# Recognizing an exposed strand of diaminopimelate epimerase

An exposed β-strand poses a problem of specificity: almost any extended chain can hydrogen-bond to its backbone, so side chains must distinguish one partner from another. Here the target was diaminopimelate epimerase from Acidobacteriota, possibly a single domain, and the binder was a 63-residue miniprotein. All structures and binding effects described were inferred by computation, not observed.

Target: MVLSTRTGLKRYFPREQDPRGKYIFESELGQPFFDPQTIPMRDTPVEKVIGYELPVNGEKFQITAMQMGNPICCIFVDDFDALDWRRIGKTIENHPQFPDRTNVVFVRVLERKLIELRIWERGVGETTASGTCSCGGAVAAMVNEKADRDVRVLMEGGEVKINWRSDNEVVITGSAEVVYSGQWLSDKLYSLS

Starting binder: GPVTFEILRMPAQDEFLLLVDTPPEQLGRRLTLTARLDGKRVIWDVELVTTEPQVVPPASVER

Folding the sequences together gives this model.
Amino acid sequence: MVLSTRTGLKRYFPREQDPRGKYIFESELGQPFFDPQTIPMRDTPVEKVIGYELPVNGEKFQITAMQMGNPICCIFVDDFDALDWRRIGKTIENHPQFPDRTNVVFVRVLERKLIELRIWERGVGETTASGTCSCGGAVAAMVNEKADRDVRVLMEGGEVKINWRSDNEVVITGSAEVVYSGQWLSDKLYSLS
Amino acid sequence: GPVTFEILRMPAQDEFLLLVDTPPEQLGRRLTLTARLDGKRVIWDVELVTTEPQVVPPASVER
Repeated sequence: MVLSTRTGLKRYFPREQDPRGKYIFESELGQPFFDPQTIPMRDTPVEKVIGYELPVNGEKFQITAMQMGNPICCIFVDDFDALDWRRIGKTIENHPQFPDRTNVVFVRVLERKLIELRIWERGVGETTASGTCSCGGAVAAMVNEKADRDVRVLMEGGEVKINWRSDNEVVITGSAEVVYSGQWLSDKLYSLS
Repeated sequence: GPVTFEILRMPAQDEFLLLVDTPPEQLGRRLTLTARLDGKRVIWDVELVTTEPQVVPPASVER
């Protein structure tokens, strides 16, 4: 099934229906790009932004950044409460090296198949859920060899599974709940001109 | 038969999907759904649009 969305065409594949009436969908979200020119990042003299030391107001953070539908900057943490991740997120969102700004994802690796995120979204601030940010966080963990190529991703708003396939496609699997159903019964509506 | 549809929320992805089950006799028609937020509610504006066929031979239409 191919759907037109706010961010373009998405391919969604129904996999199973939960006994409670929930659906499971798998969707292809494209390929990650780590080169500074594509993200974009300026003044960043590396081929790929993987484990790059970003100066932030007298501090330094090891980042992994990518273009994955939008710019995504990931930082690994052991404990979300050990730093002011919201302040850091806001600062990095607007960092001069990101001319288009960036989403900022804080990644806590719990196991090789399990990660947890906190998200500072570009133009929004703190959010509890994001498909593209969960892909970015998972890909960052995978490319840094901290996670396997299929992981569960925990967010405050729910859980997804991310698989980075050998053909470089990133696939997200998540639950969907029916919120409305209806029927279109009248032939008069088919005659509208 | 009637066109049936479901609107799904993917909360962990912050996304909505539209599933449409179109019976064969309704092919060539589109259901347009527009979603907007009003506070915490999603409001769906629903419109069924008749789409002209791109190529339909007159003989196959007359059967």

The binder's first strand paired with the target from Glu177 to Trp184. Each variant was built on, and compared with, the best design so far, the incumbent.

## 1. P11K

Binder Pro11, in a loop, grazed target Ala129, Gly157, Ser175 and Glu177. With lysine there, the variant ranked about level. Lys11 formed no salt bridge with Glu177 and remained peripheral, which probably explained the indifference.

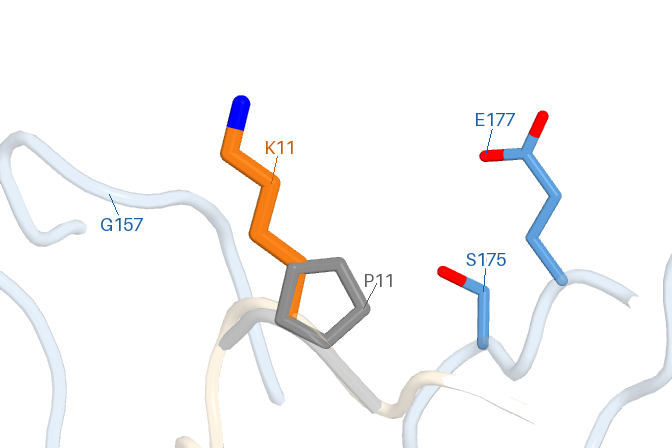
P11K beside target Gly157, Ser175 and Glu177, with the old side chain gray, the new one orange and target residues blue. The close-ups each come from a single predicted structure, whose polar contacts are dashed; the text counts only contacts that most of the models share.

## 2. L18A

Leu18, on the binder's second strand, lightly touched target Met1 and Leu3. Predicted affinity was essentially unchanged by the replacement. Alanine made no lasting target contact, suggesting that those touches had contributed little.

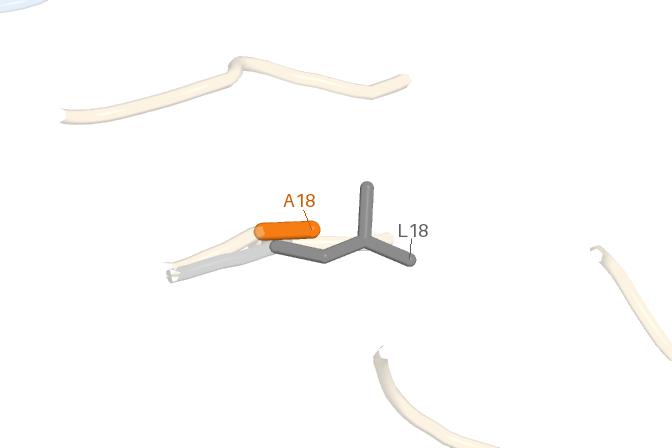
L18A, with no target residue close enough to be drawn.

## 3. F16M

On the same strand, binder Phe16 only brushed target Val179. The methionine variant ranked lower. Its pose was uncertain, so contacts could not explain the result; the ring may have supported the binder's own fold.

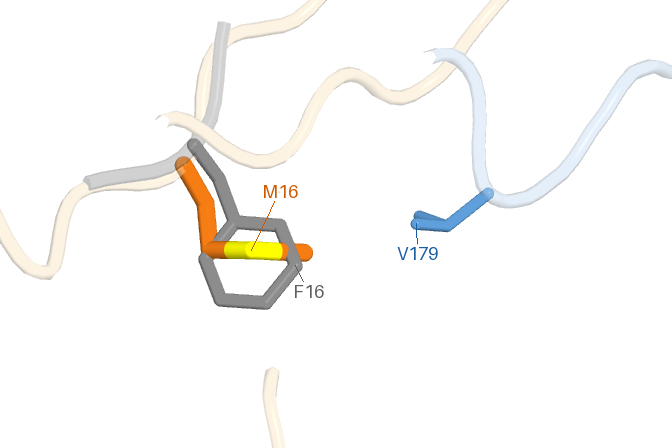
F16M near target Val179.

## 4. D21R

Asp21, also on the binder's second strand, had no persistent target partner. Arginine was strongly favored by the calculation, and this variant became the incumbent. Arg21 hydrogen-bonded to target Tyr23, and the pose shifted, packing binder Val3 and Phe5 against target Trp184. The gain could have come from that adjustment or from removing the carboxylate, rather than from the hydrogen bond itself.

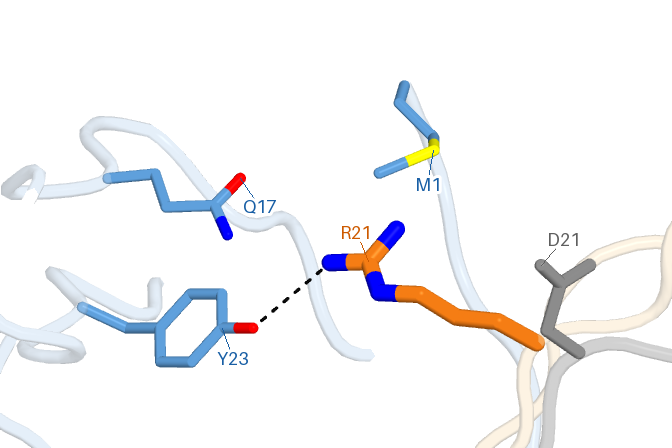
D21R with target Met1, Gln17 and Tyr23.

## 5. F5I and R30V

Phe5, on the binder's first strand, packed against target Tyr180, Ser181, Gly182, Trp184, Tyr190 and Leu192; third-strand Arg30 grazed target Asp187. Together the replacements ranked far lower. In a shifted pose, Ile5 kept Tyr180, Trp184 and the backbone bond to Gly182, while Val30 lost touch. Isoleucine may have covered this broad patch poorly, but neither replacement was isolated.

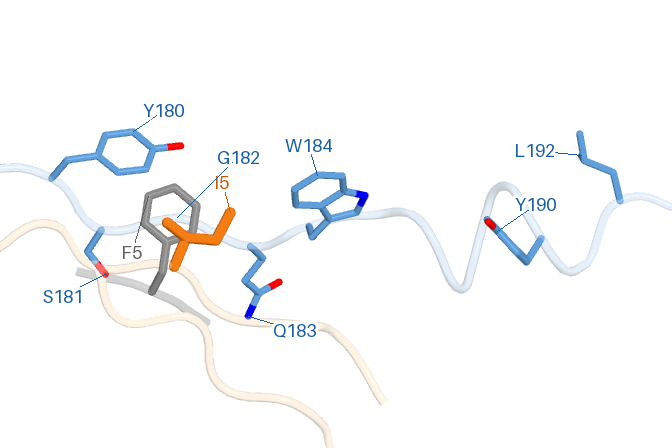
F5I amid target Tyr180 through Trp184, Tyr190 and Leu192.

## 6. L8M

Leu8, on the binder's first strand, rested on target Tyr23, Phe25 and Val178. Methionine left the ranking about the same and was not retained. It reached Ala176 and Glu177 as well, but binder Met10 and Leu17 lost target Phe25, perhaps offsetting the added contact.

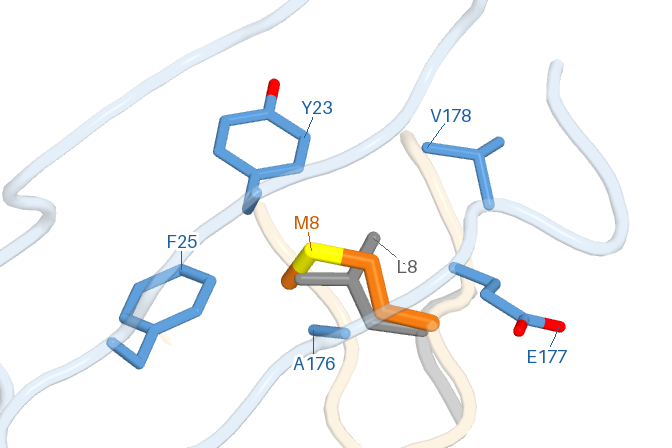
L8M with target Tyr23, Phe25 and Ala176 through Val178.

## 7. A12R and E15Y

Binder loop residue Ala12 packed against target Gly158 and Glu159, while second-strand Glu15 formed a salt bridge with target Lys10 and a hydrogen bond with Tyr12. The pair was predicted to destabilize the complex greatly. Arg12 merely skimmed target Ala129 through Gly131, Tyr15 packed on target Tyr12, and binder Gln13 lost its backbone bond to Gly131. Loop crowding or the lost salt bridge could have been responsible.

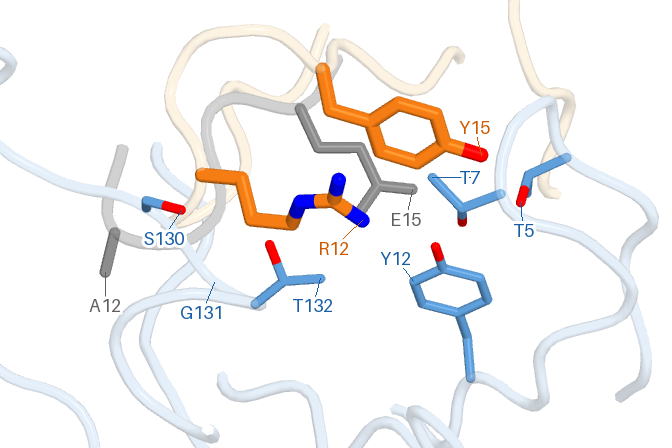
A12R and E15Y near target Thr5, Thr7, Tyr12 and Ser130 through Thr132, with the old binder laid onto the new pose.

## 8. L33W and V55A

Binder Leu33, on the third strand, lay against target Trp184, and fifth-strand Val55 against target Leu3. Predicted affinity was lower with both replaced. Trp33 packed on Leu192 instead, and Ala55 only grazed Leu3 and Tyr12. Either disturbed hydrophobic contact might have accounted for the decline.

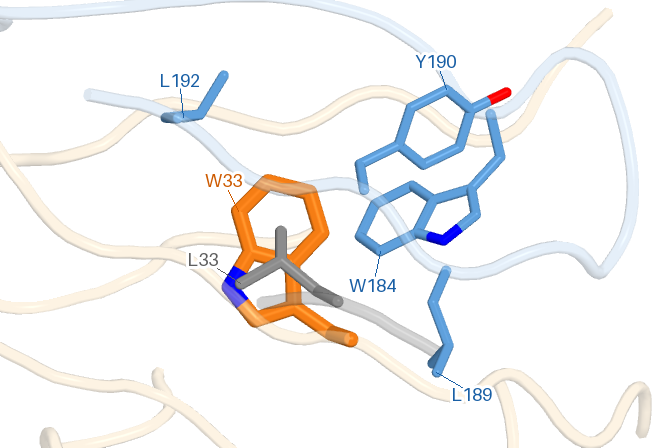
L33W with target Trp184, Leu189, Tyr190 and Leu192.

## 9. R9L and R30V

Binder Arg9, on the first strand, bonded through its backbone to target Glu177 and packed on Val179; Arg30 lay lightly against target Asp187. This combination was strongly disfavored. Leu9 kept the backbone bond but lost Val179, Val30 made no steady contact, and the shifted pose put binder Asp14 near target Glu121. Removing positive charge near acidic residues may have hurt, although the replacements' effects could not be separated.

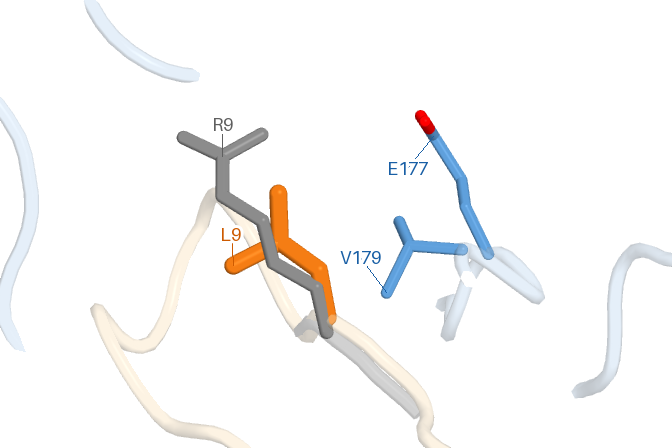
R9L beside target Glu177 and Val179.

## 10. A12T

Binder Ala12, against target Gly158 and Glu159, was now replaced alone. The variant ranked far lower. The pose shifted, and Thr12 packed on Met155, Gly158 and Val160 while taking over the backbone bond to Gly131 from binder Gln13. As with arginine, a larger side chain apparently unseated the loop.

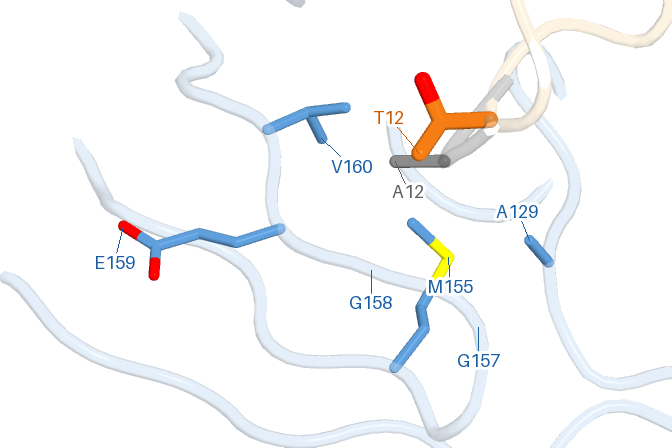
A12T with target Ala129, Met155 and Gly157 through Val160.

## 11. F5W and L48A

Binder Phe5 covered the patch around target Tyr180 and Trp184, whereas fourth-strand Leu48 had no steady partner. Predicted affinity was much lower for this variant. The binder shifted, and Trp5 lost Trp184, Tyr190 and Leu192, while Ala48 met Trp184. Tryptophan may have fitted less well than phenylalanine, though L48A could also have contributed.

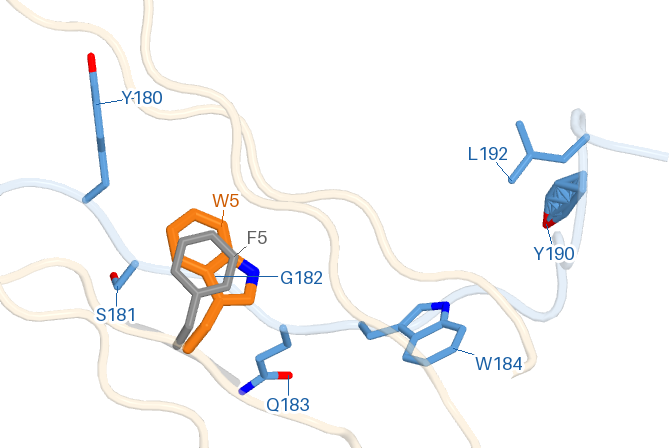
F5W amid target Tyr180 through Trp184, Tyr190 and Leu192.

## 12. L8R and V56Y

Binder Leu8 sat on target Tyr23, Phe25 and Val178; fifth-strand Val56 made no lasting contact. The calculation heavily disfavored the pair. No reliable pose emerged, so a penalty for placing charge on that hydrophobic patch remained conjecture, as did any effect of Tyr56.

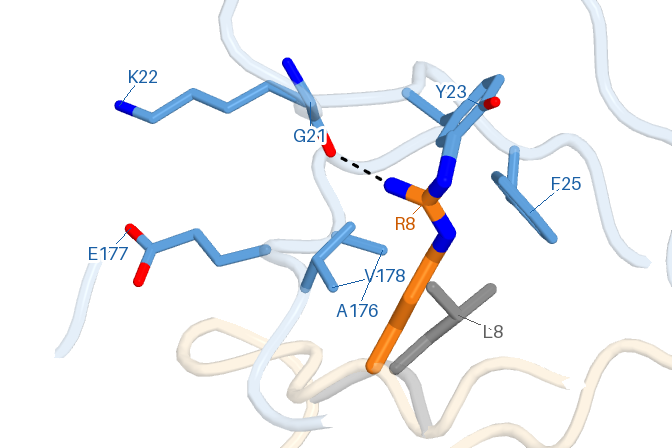
L8R with target Gly21 through Tyr23, Phe25 and Ala176 through Val178.

## 13. T34I and D45E

Thr34, on the binder's third strand, packed on target Leu189 and made backbone bonds to Tyr190 and Leu192. Fourth-strand Asp45 had no regular partner. The replacements were predicted to stabilize the complex, and both joined Arg21 in the new incumbent. Ile34 lost steady target contact and Glu45 barely reached target Arg6, so local contacts did not explain the gain. Elsewhere, binder Gln13 gained target Val160, and binder Pro57 gained Thr7.

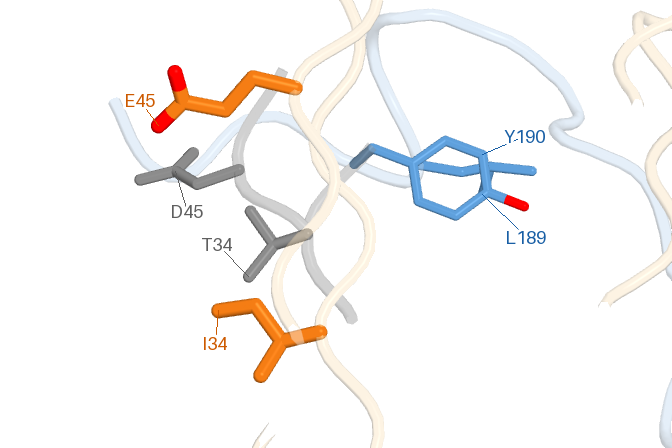
T34I and D45E, with target Leu189 and Tyr190 drawn.

## 14. P57T

Binder loop residue Pro57 packed against target Thr7. Threonine ranked about equally, leaving the incumbent in place. The contact vanished, while binder Glu6 and Arg21 gained interactions with target Tyr23, so the loss was probably minor or compensated.

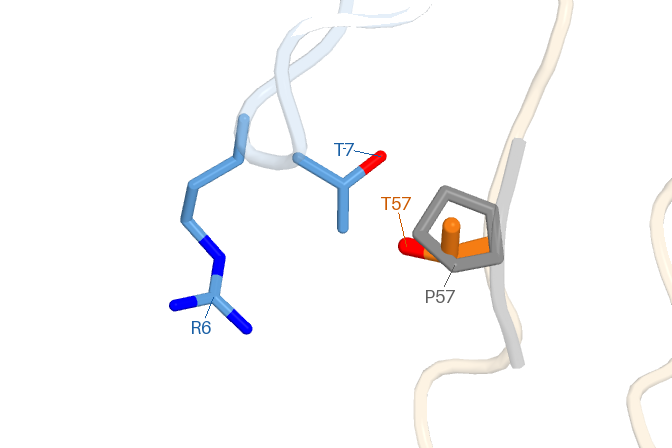
P57T near target Arg6 and Thr7.

## 15. L8M

In the current incumbent, binder Leu8 still touched target Tyr23, Phe25 and Val178. This time methionine ranked lower. It again extended to Ala176 and Glu177, while binder Pro57 lost target Thr7. These contacts offered no clear reason for the different outcome, but extra reach had helped in neither background.

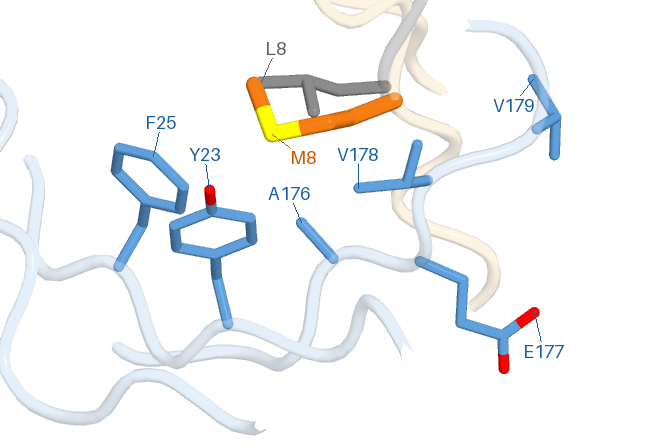
L8M with target Tyr23, Phe25 and Ala176 through Val179.

## 16. Q13D

Binder loop residue Gln13 packed on target Gly131, Val160 and Ile172 and made a backbone bond to Gly131. Aspartate was predicted to destabilize the complex severely. In a shifted pose, Asp13 formed a salt bridge with target Lys10, and binder Ala12 and Asp14 lost their packing. The short, charged side chain probably suited the partly nonpolar recess poorly.

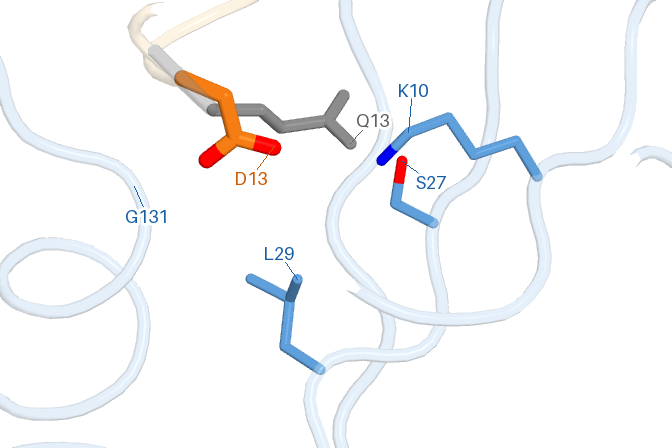
Q13D near target Lys10, Ser27, Leu29 and Gly131, with the old binder laid onto the new pose.

## 17. R21Y

Binder Arg21 now only grazed target Tyr12 and Tyr23. Tyrosine left predicted affinity about unchanged, so arginine stayed. Tyr21 also barely touched Tyr23, suggesting that the earlier gain owed more to removing aspartate than to positive charge.

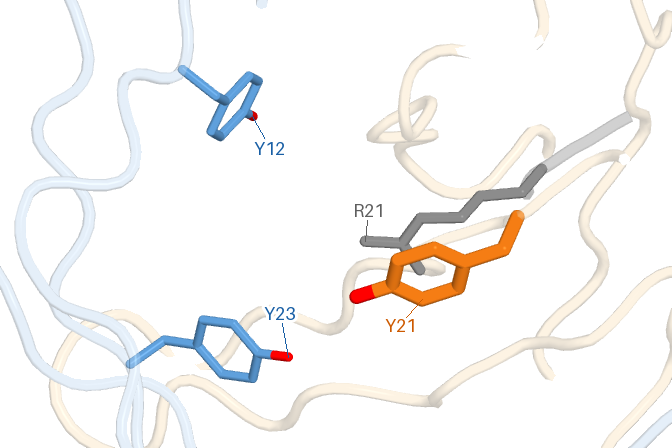
R21Y beside target Tyr12 and Tyr23.

## The resulting design

The best design carried D21R, T34I and D45E. It ranked far higher than the start, with a confidently predicted interface.

Final binder: GPVTFEILRMPAQDEFLLLVRTPPEQLGRRLTLIARLDGKRVIWEVELVTTEPQVVPPASVER

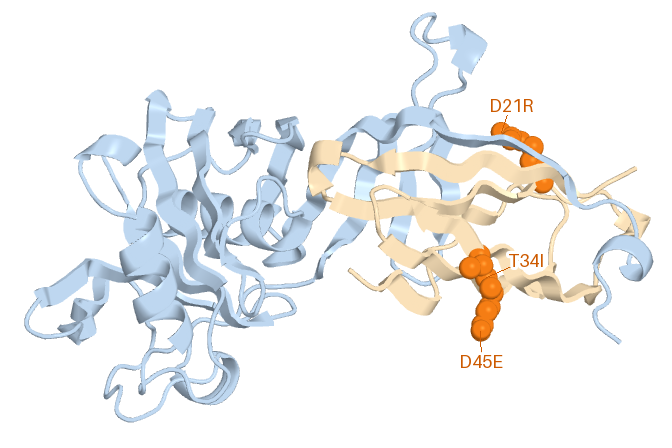
The final complex, with the target pale blue, the binder pale orange and side chains that differ from the start as orange spheres.

The predictions favored an interface built on backbone pairing of binder residues 3, 5, 7 and 9 with the target's Glu177 to Trp184 strand. Leucine at binder position 8 suited target Tyr23, Phe25 and Val178 at least as well as methionine. The binder loop was best served by a small Ala12 against target Gly158 and a neutral Gln13 reaching Gly131, Val160 and Ile172. Phe16 was preferred to methionine, and arginine or tyrosine appeared preferable to aspartate at 21.

Evidence from paired replacements more tentatively supported keeping binder Phe5 and Leu33 against target Trp184, Arg9 beside Glu177, and Val55 against Leu3, and supported adopting Ile34 with Glu45. Binder positions 11, 18 and 57 tolerated the changes tried. The calculations argued most clearly against bulk at position 12 and aspartate at 13 or 21, and a new contact did not make up for unseating the loop.